Shaping a minibinder against a YolD-like protein

The target was a YolD-like family protein from a Bacillota bacterium, and the sequence used may represent one domain of it.

Target sequence: MRERGMLKWAPYKSLEQQADYLARMEYERNKIPRPRMSEDKAEEINEILSNYKGETIIAKYWHDGYIYTIHGKIKEISSIYKYIKIEEIEIPFAKLTNLDYEN

The site centered on the target's helical stretch from E39 to S50, which carries the acidic E39, D40 and E43. Nearby lay the basic loop residues R34 and R36, and a largely nonpolar patch formed by M37, A42, I45, L49, F93 and L96, with S79 and K82 close by.

The starting binder, 67 residues long, had this sequence: SEELERLVAEFDRRVRRLKKPEEFAFISAILHYEYARAKKTGKEEDIRIAIKWAKRQLRLVKEAENQ

The two are predicted to dock like this:
Amino acid sequence: MRERGMLKWAPYKSLEQQADYLARMEYERNKIPRPRMSEDKAEEINEILSNYKGETIIAKYWHDGYIYTIHGKIKEISSIYKYIKIEEIEIPFAKLTNLDYEN
Amino acid sequence: SEELERLVAEFDRRVRRLKKPEEFAFISAILHYEYARAKKTGKEEDIRIAIKWAKRQLRLVKEAENQ
């Protein structure tokens, strides 16, 4: 049963196209700005990276509106290019929001 | 802000002279992120935050120079 609301909306689209459109709108609606990091947290992360000895870590980072979590050992810390690499993901320092030891 | 520009420039100069400048790479990246945000928005709040970061980070670098 079609509702009258279809006449008040944008031109009709297929149900598949409408579902895709709505999913993209929800994805965009749920984005957050990069959280500001406290000075204490930044120093804590800096100490973990500076003293890194191969521990397994839990890293959180912001990318394009969302916070992601990745677990593992850091394969590379580049002080020159300012990133870490965990698994196959390069995370710029500026996008890190948290590091913790997994234990 | 002229104060922000001077503080960030001083931080960068001092870090480059440290025995182990790589130990400040993460903190430097965060300071420059806050600096870039303040320049982009021009908002007084963002400038104050960046200045607060720069002042604290300068203190840390000066302490490291004495180690």

It met the target with its second and third helices. All structures and changes in binding described here came from computation, not from measurement. Each candidate was made from the best design so far, called the reference, and compared with it.

The mutation I49→V was predicted to leave affinity unchanged. In the binder's third helix, isoleucine had rested against target R36, and valine did the same. The extra carbon seemed dispensable, and the reference stayed as it was.

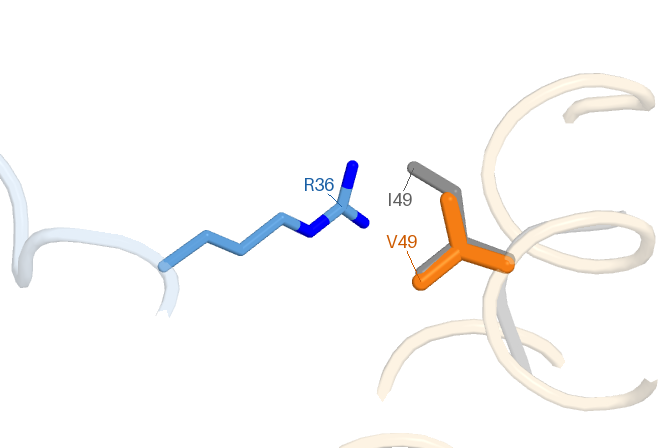
I49→V beside target R36, with the old side chain in gray, the new one in orange and target residues in blue. These views use one predicted model apiece and draw its polar contacts as dashes; the discussion ignores those that don't recur across predictions.

With K52→Y, predicted binding deteriorated. This third-helix lysine had only grazed target E39, whereas tyrosine lay against it, and the backbone hydrogen bond between binder I27 and target N46 disappeared. A bulky, neutral ring may suit this acidic spot poorly, though the contacts did not settle the cause. The mutation was dropped.

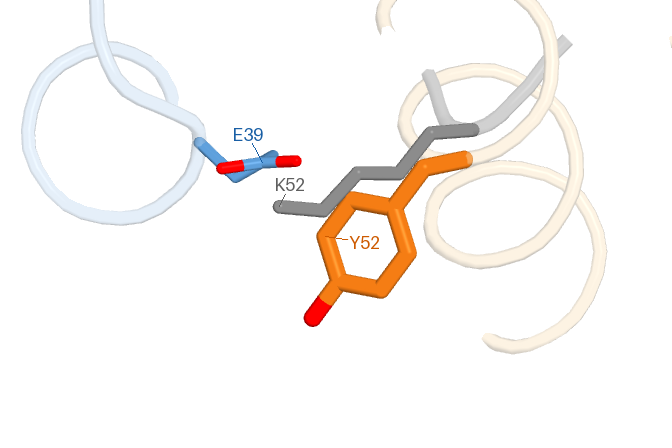
K52→Y beside target E39.

Next came F26→A + E34→F, which greatly diminished modelled binding. On the binder's second helix, F26 had touched target N46 and the whole nonpolar patch, while E34 had formed a salt bridge with target R36. The candidate could not be placed reliably on the target and was discarded. Losing either the large ring or the charge could have been responsible.

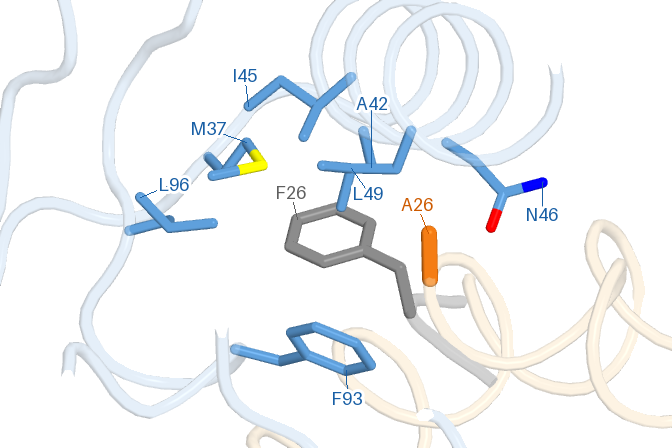
F26→A laid onto the reference pose, with target M37, A42, I45, N46, L49, F93 and L96.

K52→N + W53→K was expected to leave binding about as it was. Asparagine, like the lysine before it, only brushed target E39. Binder W53 had lain across target S38, E39 and A42; its replacement kept contact with E39 and hydrogen-bonded to the backbone of target M37, which binder I30 now also touched. Gains and losses may have balanced, and neither mutation was kept.

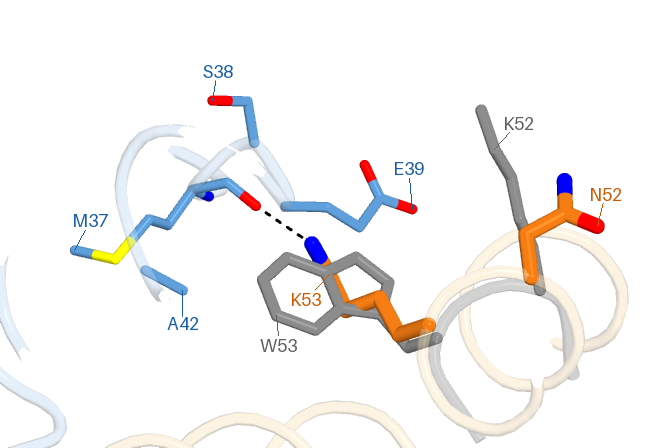
K52→N + W53→K with target M37, S38, E39 and A42.

Against the reference, A25→P lost heavily on predicted affinity and was set aside. The alanine had touched target S79, but the proline variant yielded no trustworthy binding arrangement. Proline lacks a backbone amide hydrogen and restricts the chain, so it may have distorted the second helix just beside binder F26.

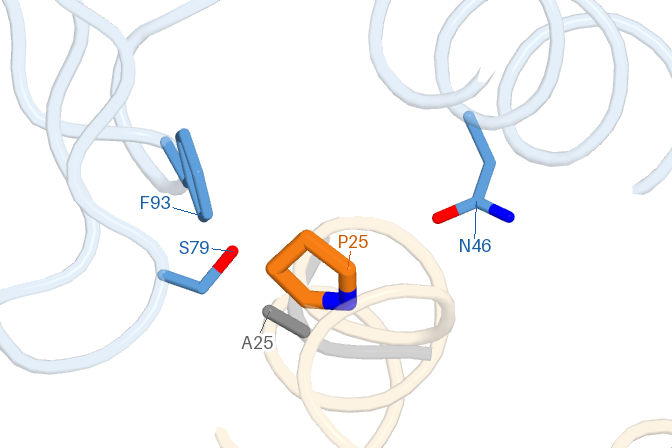
A25→P laid onto the reference pose, with target N46, S79 and F93.

When L60→K was applied, computed binding went up. This third-helix leucine had leaned on target E43, which lysine hardly reached. However, binder Q57 gained a hydrogen bond to E43 and binder E34 settled against target R36, although binder I27 lost its backbone bond to target N46. A positive charge plausibly suited this acidic face better than leucine. The candidate became the reference.

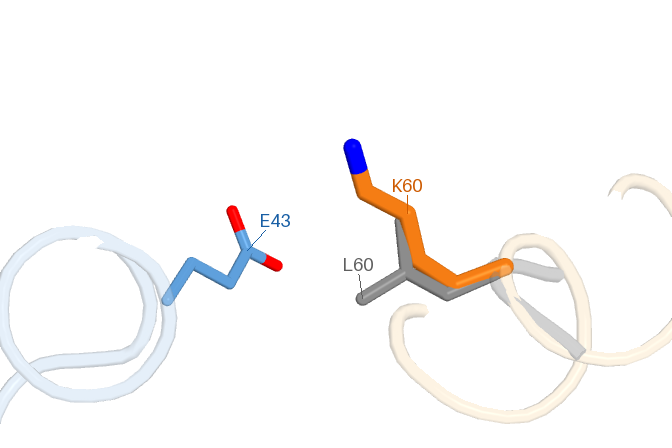
L60→K beside target E43.

For F26→K, the prediction was a large loss of affinity. The phenylalanine's broad contact with the target's nonpolar patch gave way to a complex too uncertain to interpret. Burying a charge among nonpolar side chains is costly, which probably explains the result. Phenylalanine stayed.

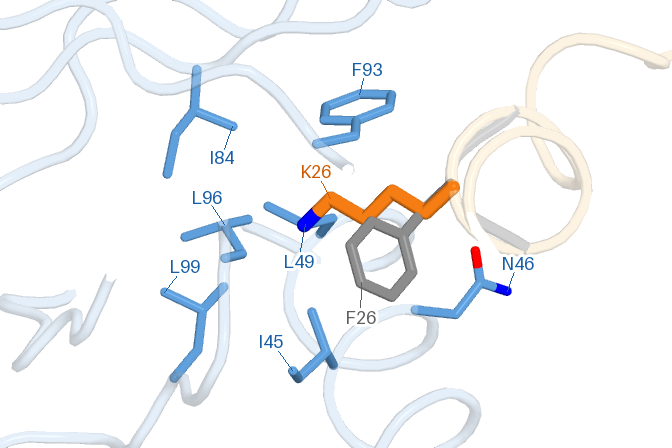
F26→K laid onto the reference pose, with target I45, N46, L49, F93 and L96 among the residues drawn.

With R37→L + Q57→F, predicted binding improved. Binder R37, in the second helix, had sat near two like charges, target R34 and R36; leucine removed that pairing and scarcely met R36. In the third helix, phenylalanine traded glutamine's hydrogen bond to target E43 for packing against it. Binder E23 and F26 gained backbone hydrogen bonds to target S50 and N46, respectively, while binder I27 lost some packing. Relief of repulsion and the new ring could each have helped, and both mutations entered the reference.

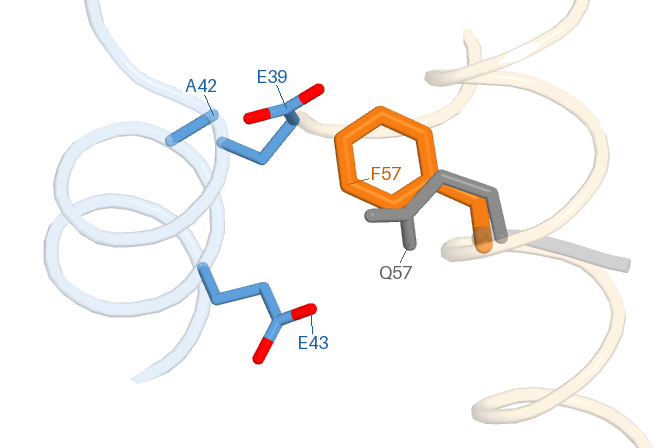
Q57→F with target E39, A42 and E43.

Modelled binding was essentially unaffected by I27→L. Both side chains at this second-helix position touched target N46, and the backbone hydrogen bond to it persisted. Leucine also reached target A42 and E43, but binder F26 lost its bond to N46. The extra contact brought no clear benefit, so isoleucine remained.

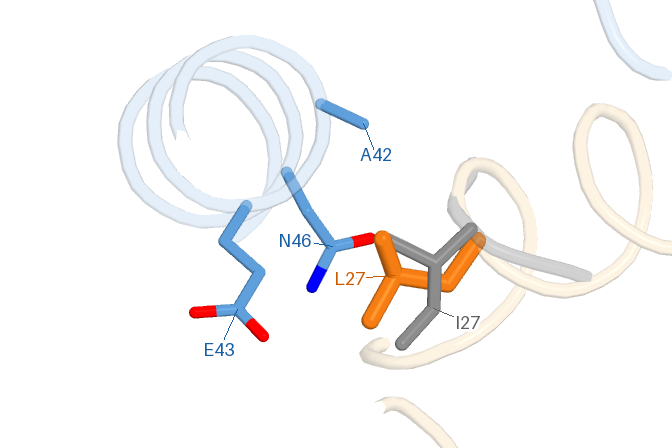
I27→L with target A42, E43 and N46.

E23→D + K52→E was expected to make little difference to binding. In the second helix, aspartate still touched target S50 and kept the backbone hydrogen bond to target N46, but lost the one to S50. Binder K52, which by now formed a salt bridge with target E39, gave way to a like charge. The contacts did not explain why this cost so little, and the reference was unchanged.

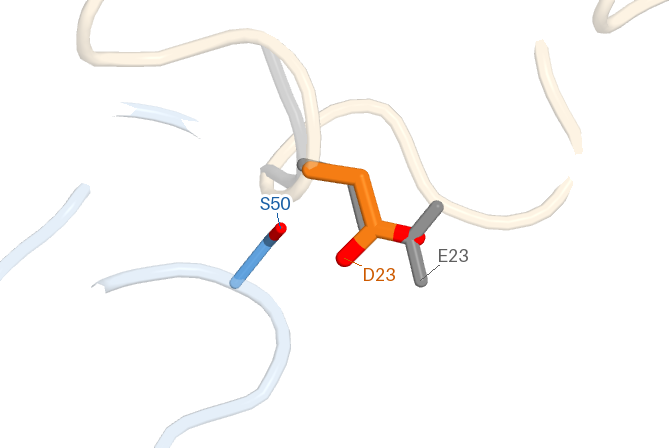
E23→D beside target S50.

The A29→E + D46→E candidate tied with the reference on predicted affinity. At binder position 29, in the second helix, glutamate kept alanine's contact with target F93 and added a salt bridge to target K82. At binder position 46, in the third, the longer acid preserved the bridge to target R36. Exposed salt bridges often gain little over contact with water, which may explain the tie. Neither mutation was carried forward.

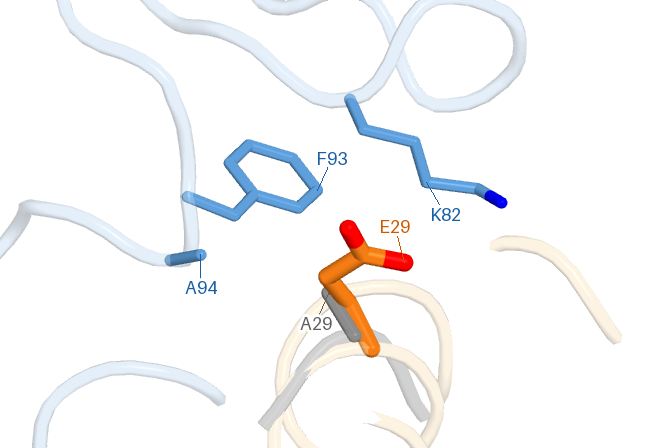
A29→E with target K82, F93 and A94.

When E23→R was applied, computed binding stayed flat. Arginine retained the backbone hydrogen bonds to target N46 and S50 and added bonds to S50 and N51. Among other shifts, binder K60 lost a salt bridge with target E47. Tolerance of either charge suggested that this binder position worked mainly through its backbone. The mutation was not kept.

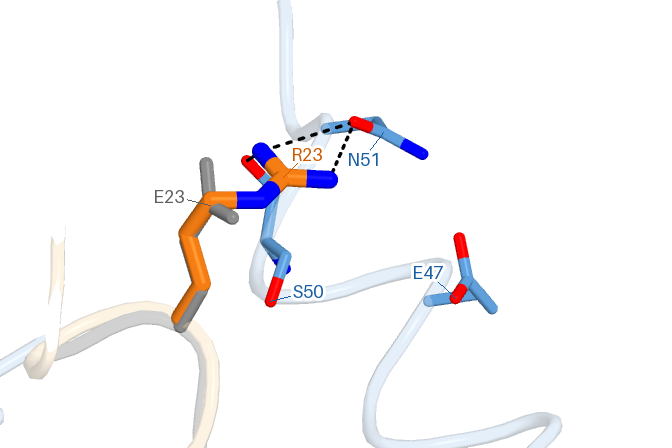
E23→R with target E47, S50 and N51.

For I27→D, the prediction was no real change in affinity. Aspartate made only glancing contact with target N46 and lost isoleucine's backbone bond to it, and binder E23 lost its hold on target N46 and S50. Meanwhile, binder S28 and A29 met target K82, and binder E34 bridged to target R34. These gains may have compensated, and the reference stood.

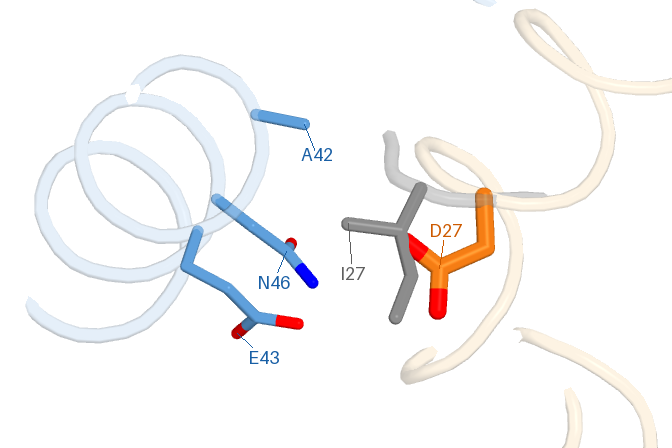
I27→D with target A42, E43 and N46.

With I49→Y, predicted binding declined. Tyrosine still lay against target R36 and added a hydrogen bond to the backbone of target M37, but binder E34 no longer packed against R36. Since the smaller valine had been tolerated, the ring may have crowded the groups around that arginine. Isoleucine was retained.

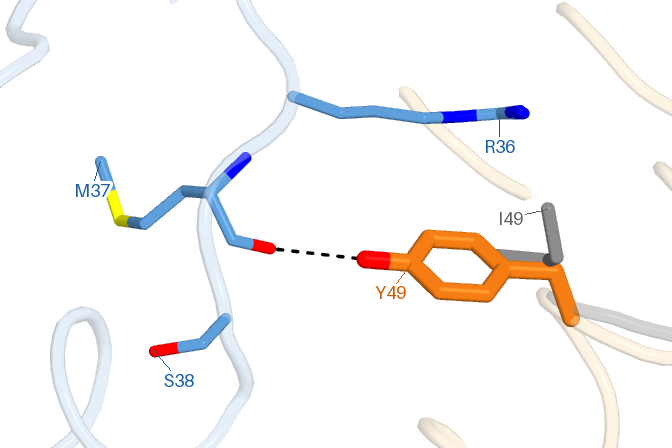
I49→Y with target R36, M37 and S38.

Next came E34→K, which sharply reduced modelled binding. The glutamate had packed against target R36 and paired with its charge, whereas lysine found no lasting partner. Binder D46 and I49 also lost R36, and binder Y33 lost target R34. A positive charge probably repelled this basic loop and undid the surrounding contacts, so the mutation was rejected.

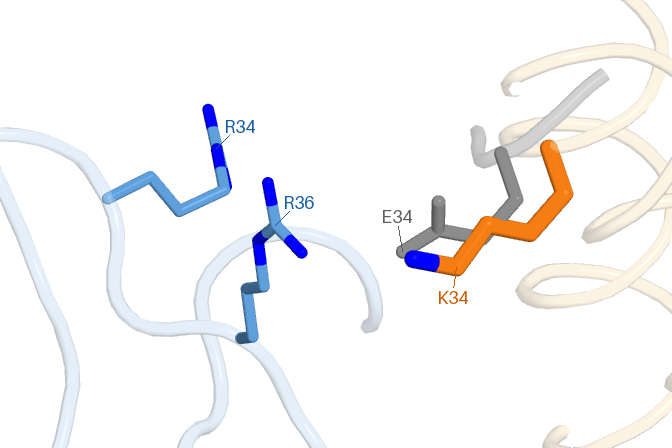
E34→K with target R34 and R36.

F26→L + F57→Y was expected to weaken binding severely. Leucine retained target I45, N46 and F93 but lost M37, A42, L49 and L96. Tyrosine gave up the packing on target E43 and only skimmed A42, and binder E23 came away from target N46 and S50. An underfilled nonpolar patch seemed the likeliest cause, although the mutations were not separated. Both were dropped.

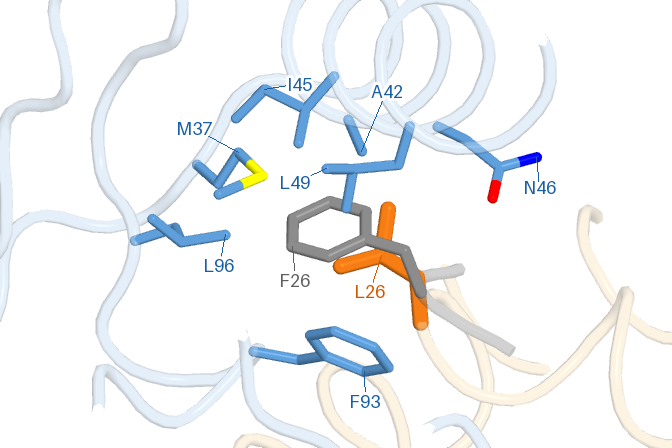
F26→L with target M37, A42, I45, N46, L49, F93 and L96.

Against the reference, W53→K won on predicted affinity. Tryptophan had covered target M37, S38, E39 and A42. Lysine hydrogen-bonded to the M37 backbone, lay along E39 and formed a salt bridge with it. Binder I30 gained target M37 and A42, and binder F57 gained E39, though binder K60 lost its bridge to target E47. The slimmer, positive side chain plausibly matched the acid while letting its neighbors close in. The earlier tie had involved K52→N and a different reference, so either could have masked a benefit. This candidate became the reference.

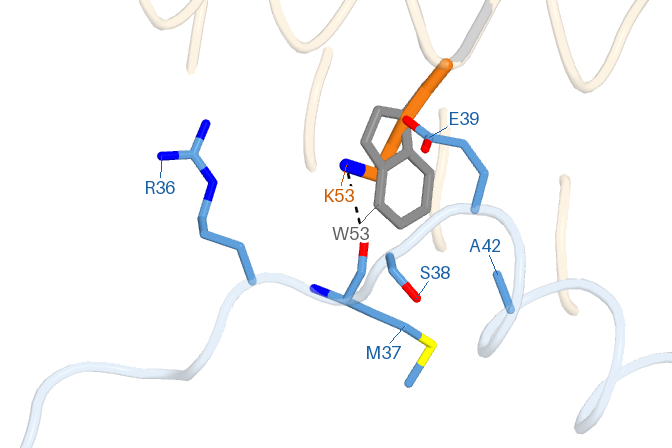
W53→K with target R36, M37, S38, E39 and A42.

When F26→M + A29→E was applied, computed binding fell steeply. Methionine kept most of phenylalanine's partners but missed target L49. Glutamate touched target F93 and A94 without bridging to K82, and target S50 shifted its contacts from binder E23 to K20 and E22. Because A29→E had been tolerated in another pairing, suspicion fell on the flexible methionine as a poor substitute for a rigid ring, though this was not isolated. The candidate was discarded.

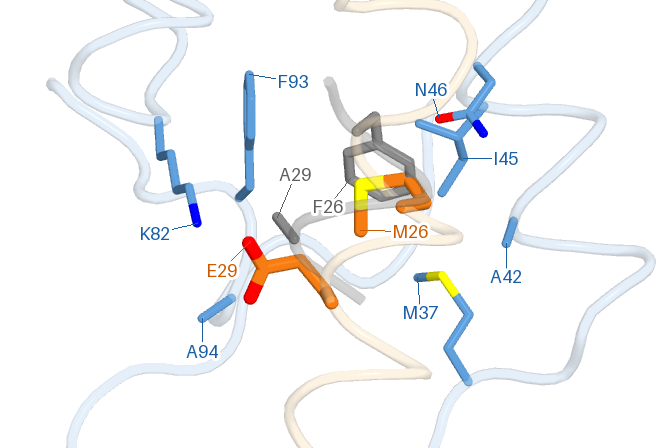
F26→M + A29→E with target M37, A42, I45, N46, K82, F93 and A94.

The best design overall carried R37→L + W53→K + Q57→F + L60→K. It was predicted to bind far better than the start, with a confidently modelled interface.

Final sequence: SEELERLVAEFDRRVRRLKKPEEFAFISAILHYEYALAKKTGKEEDIRIAIKKAKRFLRKVKEAENQ

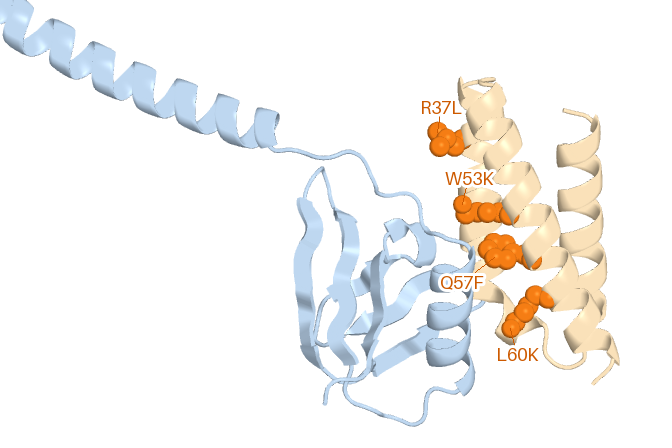
The final complex, with the target in pale blue, the binder in pale orange and side chains that differ from the start as orange spheres.

The predictions favored, above all, phenylalanine at binder position 26, covering the target's nonpolar patch with A29 and I30 alongside. Every candidate that replaced it fared far worse, although only lysine was tried alone. Around target R36, they favored an acid at binder position 34, supported by another at 46 and a modest aliphatic side chain at 49. Along the target's acidic E39, D40 and E43, they favored positive side chains at binder positions 53 and 60, beside the untested R56. Leucine at binder position 37 and phenylalanine at 57 were favored as a pair.

Binder positions 23 and 27, which hydrogen-bonded through their backbones, accepted varied side chains. The changes to avoid, on these predictions, were proline at binder position 25, tyrosine at 49 or 52, and positive charge facing the target's basic loop or buried in its nonpolar patch.